Substitutions in a minibinder against a Methylococcales fibronectin type III domain-containing protein

Target sequence, possibly one domain of the protein: MQAKLLLTFDRLNEADFQTKAGTIISSLTDNTNFPEPWLPQLPTLAKISAAYDTYLEAYHAGLSGDNSKIALRNNARAVLTDYLKKIAPYLEIVAQDNAIILTSSGYNLRSDSAHSSSTDPLPAPSNMQVTHGIKKGSLNIRATPLQGAGSYELQTTQLDPSIEGNWEHQLTSLNSTHIVLEGLIPTKIYWLRLRGISRLGAGVWTEPVSIIID

Starting binder, 63 residues: MNKLLSDESFMKMMAEFGETRRMFKDDPEFQKLLVEALQKMAEHPEEQEFLFELLKKEVAKRQ

In silico complex, binder last:
Amino acid sequence: MQAKLLLTFDRLNEADFQTKAGTIISSLTDNTNFPEPWLPQLPTLAKISAAYDTYLEAYHAGLSGDNSKIALRNNARAVLTDYLKKIAPYLEIVAQDNAIILTSSGYNLRSDSAHSSSTDPLPAPSNMQVTHGIKKGSLNIRATPLQGAGSYELQTTQLDPSIEGNWEHQLTSLNSTHIVLEGLIPTKIYWLRLRGISRLGAGVWTEPVSIIID
Amino acid sequence: MNKLLSDESFMKMMAEFGETRRMFKDDPEFQKLLVEALQKMAEHPEEQEFLFELLKKEVAKRQ
Repeated sequence: MQAKLLLTFDRLNEADFQTKAGTIISSLTDNTNFPEPWLPQLPTLAKISAAYDTYLEAYHAGLSGDNSKIALRNNARAVLTDYLKKIAPYLEIVAQDNAIILTSSGYNLRSDSAHSSSTDPLPAPSNMQVTHGIKKGSLNIRATPLQGAGSYELQTTQLDPSIEGNWEHQLTSLNSTHIVLEGLIPTKIYWLRLRGISRLGAGVWTEPVSIIID
Repeated sequence: MNKLLSDESFMKMMAEFGETRRMFKDDPEFQKLLVEALQKMAEHPEEQEFLFELLKKEVAKRQ
């Protein structure tokens, strides 16, 4: 699953548009996930901020109801909207499908549903460790908890781990820190992999780890 | 000397980057290459056309 930004700015009322655009500019300011310089064809953050200021000035002038001032507001909003849409593909690629990095931009994430929620996969759990369990044929598995995971899936194989079809589901755990797998065959070599699962989907697998079962 | 892509060509390049990202979603080394190419294009804007053509050749090798 690849992360995408929600770009439906045109449907927001003026207040929601002001809040969203302001949040994006604030979130991108000094954001080390998206350092400038960006591609030269993209507006700079300074240019986007200036367009936001121009829009706010035109918005306030249009509160009188003057049709020409409202038209200027609409044009300024369109300019700012175009800038926010133009940078979005760049932000999506630089974030490398990391939803945490991408949401740091202040944009909402797009979803396939009407709720507009993100479908980004979780990253692979880090620091996966496999040790022998107390019982014969058992393993203890632990990894650093993933933000946003509701559960974790553990798979094993005794066969070539590079072949996706060889992997067998073993269990789903609510935590990543105290996973116990039992019933493995002593003396055999097992490969293990772990991924987090959220309500938005299954995440990236860890690199396989091998162990000889006691 | 100016190798900076026109606005039309730039939009096509960004669309192709998005499609390439989707096409190779399960290849993390290639995903890093995409990001590196964008970073090099930002640092060396005069080389955008060259880097884009190089990336297209790398895509073709993997298809």

The site combines a helical face of the target, including P89, Y90, E92 and I93, with loops bearing Q2, W38 to L42, Q96 and D97. The binder lays its first two helices across this surface, while its N-terminal loop and third helix reach target Q41. All structures and binding effects here are computed predictions, not measurements. Each round is built on and compared with the reference, the best design so far.

Round 1 tests V35A, which is predicted to be far better than the starting binder. Valine in helix 2 lies against target Q96; alanine keeps that contact and adds target V94. Binder K32 also reaches target Q96, while binder R22 loses target Q2. Removing the branched side chain probably lets the helix sit closer. This variant becomes the reference.

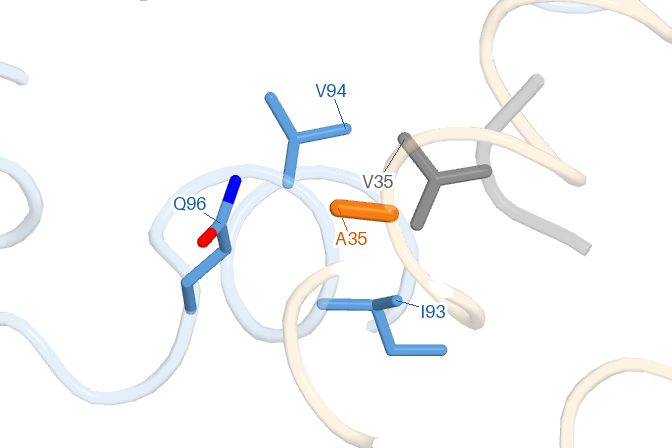
V35A beside target I93, V94 and Q96, with the old side chain gray, the new one orange and target residues blue. Here and below, any dashes link polar atoms that lie close in one sampled model; the text counts only contacts that most of the models share.

Were the binder to take on L4M/R21K in round 2, the expected result would be improved binding. Methionine in the N-terminal loop touches target Q41 as well as P40. In helix 1, lysine rests on target I93, giving up arginine's contacts with target Q2, A3 and E92 and its salt bridge to target D97. The lost polar contacts make the gain hard to explain, and neither substitution is isolated. Both are carried forward.

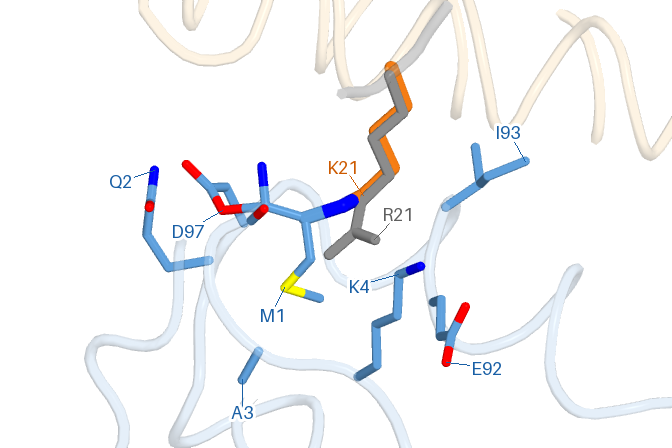
R21K with target M1, Q2, A3, K4, E92, I93 and D97.

The R22W/L34F variant of round 3 loses much of its predicted affinity. Binder R22 in helix 1 sits near the like-charged target K4, and binder L34 in helix 2 grazes target I93. The variant cannot be placed reliably, so any relief of repulsion may be outweighed by the added aromatic bulk. The reference stands.

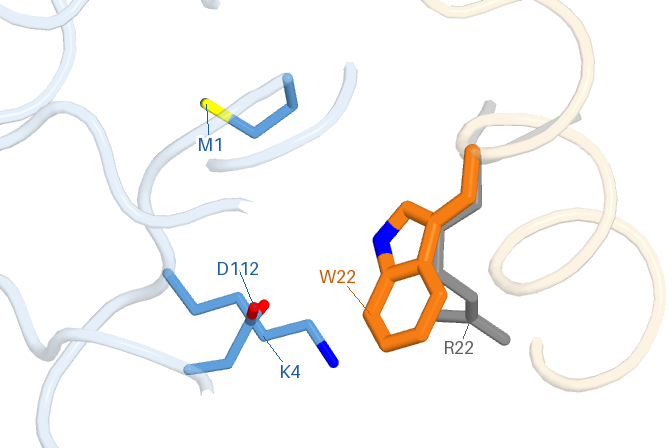
R22W laid onto the earlier pose, near target M1, K4 and D112.

In round 4, M14V/K21R is expected to weaken the complex greatly. Methionine in helix 1 covers target P89 and Y90, whereas valine scarcely reaches P89. Arginine keeps lysine's contact with target I93 and adds a backbone hydrogen bond with target Q2 and salt bridges to target E92 and D97. These apparently cannot offset the lost nonpolar packing, although the two effects are not separated. Neither substitution is kept.

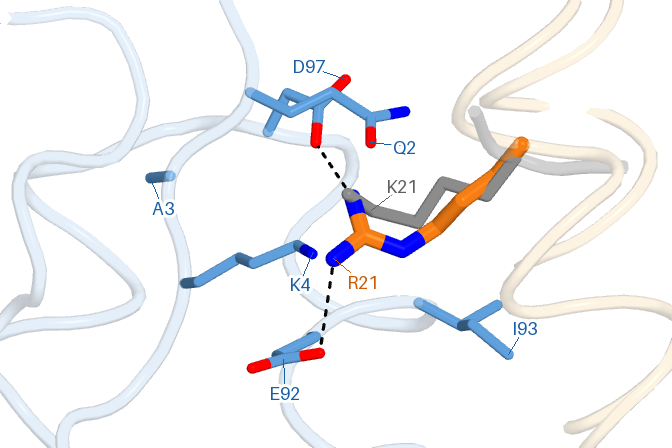
K21R with target Q2, A3, K4, E92, I93 and D97, the old binder laid onto the new pose.

Round 5 sets L5N/F17R against the reference, and the prediction is far worse. Binder L5 makes a backbone hydrogen bond with target Q41, and binder F17 in helix 1 covers target I93. No dependable arrangement emerges for the variant, which is dropped. A charge against isoleucine is a plausible cause, though the loop change may contribute.

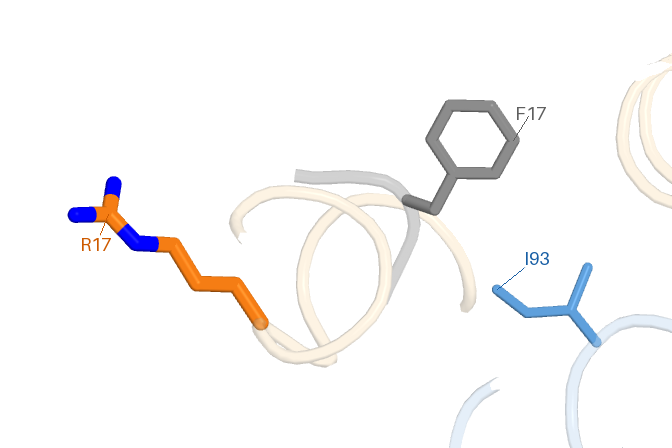
F17R laid onto the earlier pose, beside target I93.

With K21F/M41G in round 6, the expected result is a large loss of binding. Binder K21 rests on target I93, and binder M41 in helix 2 brushes target L39 and P40. The variant's position is uncertain, and it is not kept. Phenylalanine may suit the nearby acidic residues poorly, and glycine may loosen the helix.

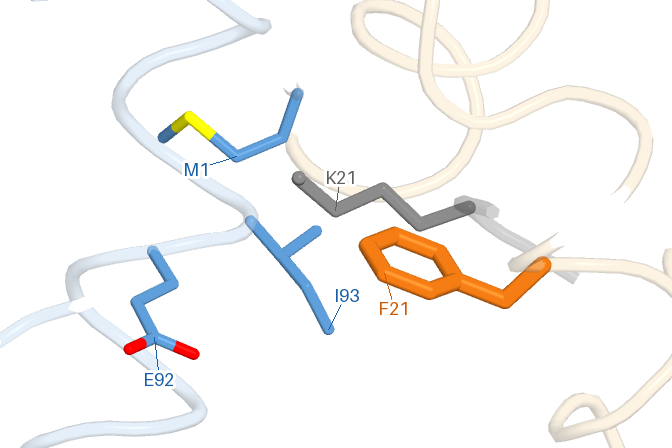
K21F laid onto the earlier pose, near target M1, E92 and I93.

The M14F/Q48H variant of round 7 drops sharply in computed affinity. It replaces the methionine over target P89 and Y90 and the helix 3 glutamine that hydrogen bonds to target Q41. Without a reliable model of the complex, a poorly fitting ring and a lost hydrogen bond both remain possible causes. The reference is unchanged.

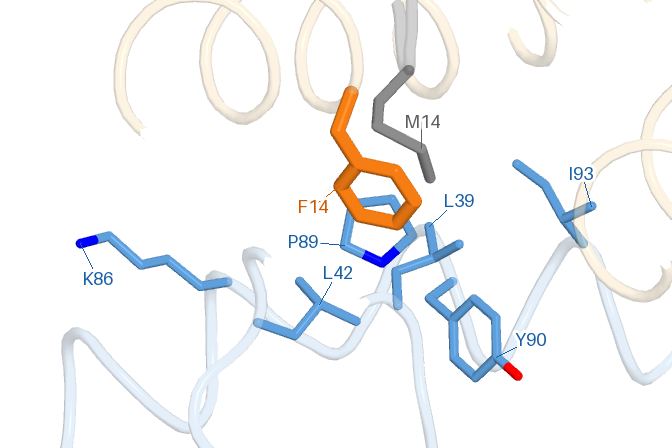
M14F among target L39, L42, K86, P89, Y90 and I93.

In round 8, F10Q/K25T is expected to leave the complex much weaker. Binder F10 in helix 1 nests against target L39, Q41 and L42, while binder K25, in a loop, only skims target Q2 and D97. The variant finds no convincing placement and is discarded. Losing the ring beside two leucines seems the likelier cause.

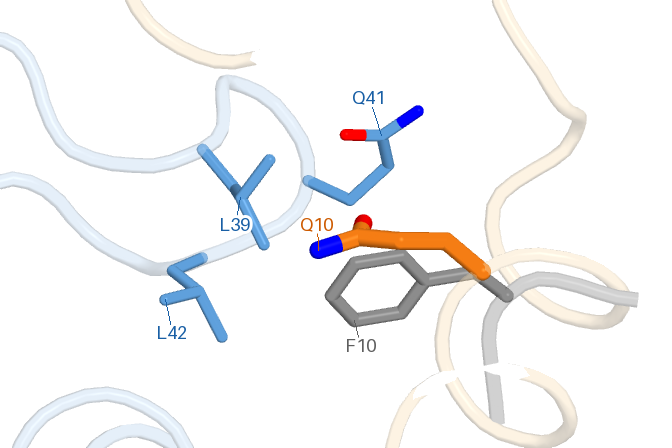
F10Q with target L39, Q41 and L42.

Round 9 compares F10Y/A42F with the reference, and it is predicted to be far worse. Tyrosine adds a hydroxyl to the ring beside target L39 and L42, and phenylalanine replaces a helix 2 alanine that fits against target W38 and L39. Either could crowd the target loop, but the variant's contacts are unresolved. Both are rejected.

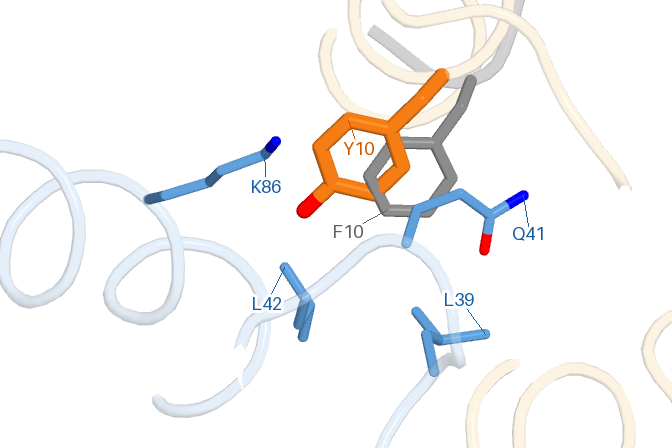
F10Y laid onto the earlier pose, near target L39, Q41, L42 and K86.

Were the binder to carry F10N/K32D in round 10, predicted binding would fall steeply. Asparagine removes the ring from the target's leucines, and aspartate replaces the helix 2 lysine lying on target Q96 with a short acid. No trustworthy complex results, plausibly because both packing contacts are lost. The reference stays.

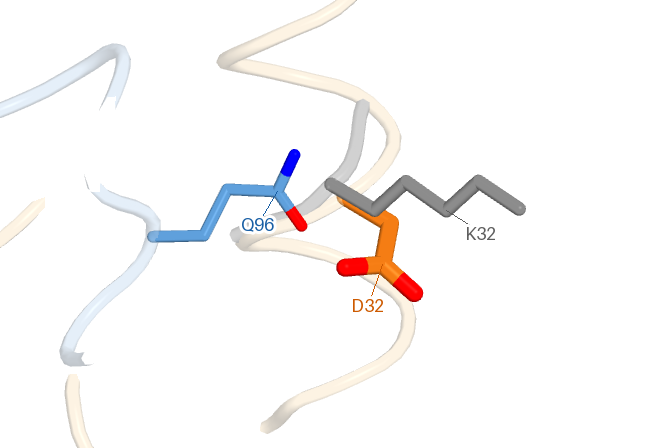
K32D laid onto the earlier pose, beside target Q96.

The K25P/K32R variant of round 11 loses predicted affinity. Proline contacts target Q2 more fully than lysine does, but arginine keeps only a marginal hold on target Q96, and binder Q39 loses target V94. Poorer seating of helix 2 may account for this. Neither substitution is retained.

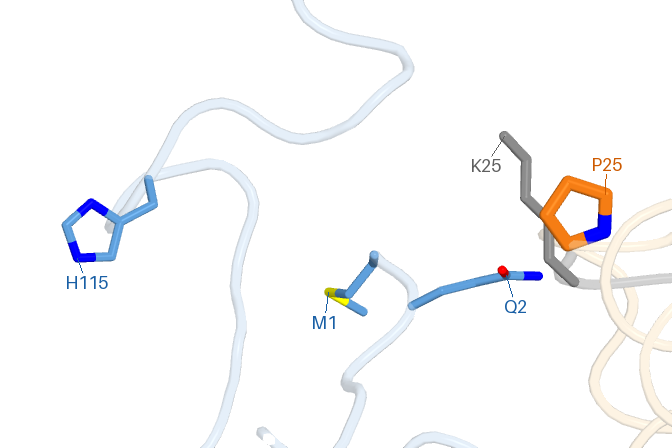
K25P near target M1, Q2 and H115.

In round 12, A42F alone is expected to weaken the complex severely. The alanine's fit against target W38 and L39 gives way to an unresolved interface, suggesting there is no room for a ring. This substitution could by itself explain round 9, leaving F10Y unjudged. Alanine stays.

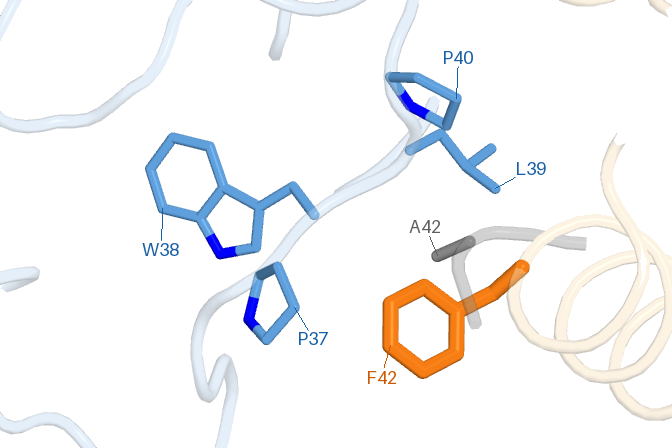
A42F against target P37, W38, L39 and P40.

Round 13 tests L5I/L34F, which is computed to be far worse than the reference. Branching at binder position 5 might disturb the backbone bond to target Q41, and phenylalanine again replaces the leucine near target I93. The variant has no settled position and is dropped. L34F is shared with round 3, which casts suspicion on it without isolating it.

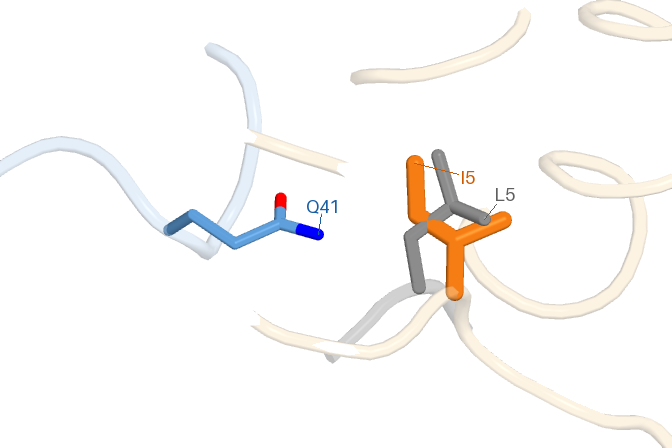
L5I laid onto the earlier pose, beside target Q41.

With G18M/Q39K in round 14, the expected result is improved binding. Glycine in helix 1 hardly touches target I93, whereas methionine reaches both P89 and I93 of the target. Lysine in helix 2 preserves glutamine's contact with target V94, and binder M14 loses target Y90. Filling a nonpolar gap is the likely benefit, although the substitutions are tested only together. The pair enters the reference.

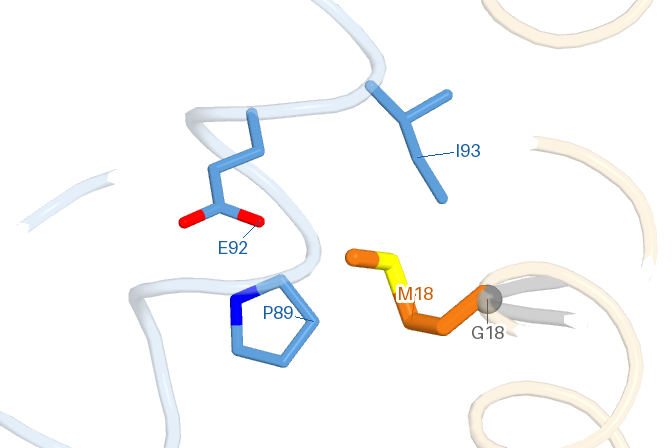
G18M with target P89, E92 and I93, the old binder laid onto the new pose.

The R22Q/Q63R variant of round 15 roughly keeps its predicted affinity. Both side chains at binder position 22 only graze target Q2, and the binder's C-terminal residue makes no lasting contact in either form. These positions appear peripheral, and the reference is retained.

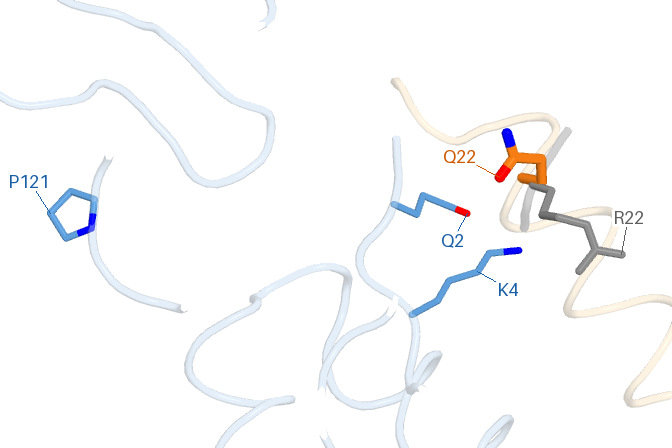
R22Q near target Q2, K4 and P121.

In round 16, E19I/M23V is expected to leave the complex about as strong. Neither original helix 1 residue engages the target consistently. Isoleucine now meets target S151, T172 and I197, valine brushes target R195 and I197, and binder R22 hydrogen bonds to the backbone of target R199. These contacts outside the main site bring no evident benefit, and the pair is not adopted.

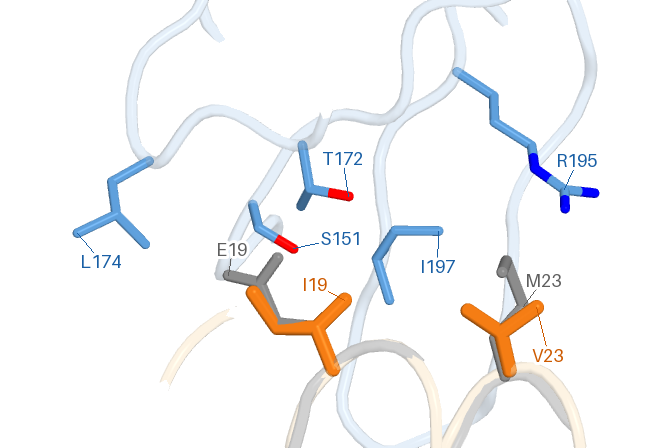
E19I/M23V with target S151, T172, L174, R195 and I197, the old binder laid onto the new pose.

Round 17 sets K25R against the reference, and the two are predicted to be about equivalent. Both long, basic side chains lie on target Q2, so the exchange preserves charge and contact. Lysine is kept.

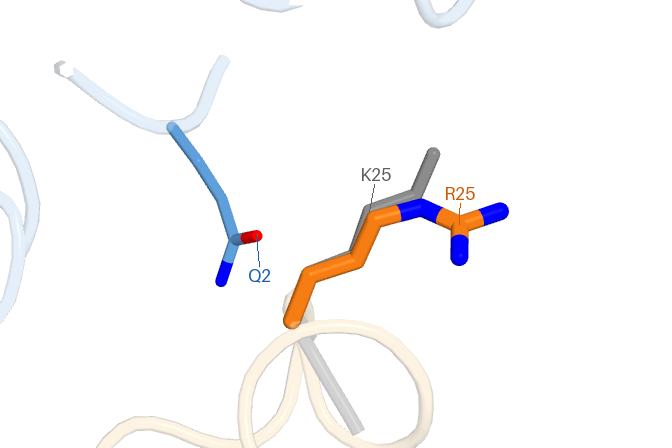
K25R beside target Q2, the old binder laid onto the new pose.

Were the binder to take on F17M/L38A in round 18, binding would be expected to improve. Methionine maintains phenylalanine's contact with target I93. Alanine in helix 2 keeps target Y90 but relinquishes the leucine's contact with target I93. Binder M14 gains target L39, and binder K21 gains target E92. Less bulk may let the helices settle, though neither substitution can be credited alone. Both are carried forward.

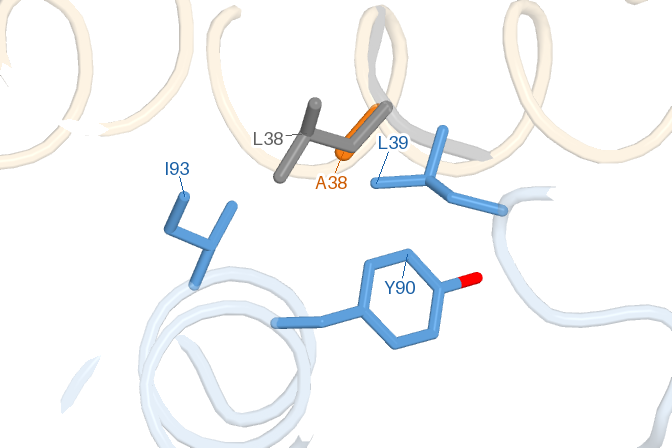
L38A with target L39, Y90 and I93.

The best design carries L4M/F17M/G18M/R21K/V35A/L38A/Q39K and is predicted to bind far better than the start, with a confidently modelled interface.

Final binder: MNKMLSDESFMKMMAEMMETKRMFKDDPEFQKLLAEAAKKMAEHPEEQEFLFELLKKEVAKRQ

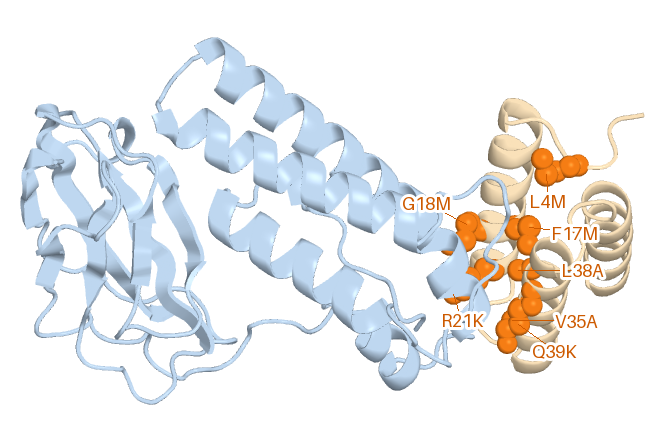
The final complex, with the target pale blue, the binder pale orange and side chains that differ from the start as orange spheres.

The predictions favor flexible nonpolar side chains over target L39, P89 and I93, supplied by binder M14, M17 and M18, with binder F10 against target L39 and L42 and binder L34 beside target I93. Helix 2 fares best with alanine at 35, 38 and 42, facing target V94 and Q96, Y90, and W38 and L39, respectively; only positions 35 and 42 are tested singly.

At the rim, the favored design keeps hydrogen bonds to target Q41 from the binder's L5 backbone and Q48, and places binder M4 on target P40. It has lysines at 32 and 39 along target Q96 and V94, and at 21, which in the final model forms a salt bridge with target D97. Binder positions 19, 23 and 63 appear tolerant, and 25 accepts lysine or arginine. The clearest thing to avoid is a bulky ring at binder position 42. Paired substitutions also argue, less directly, against polar residues at 10 or 17, valine at 14, and phenylalanine at 14, 21 or 34.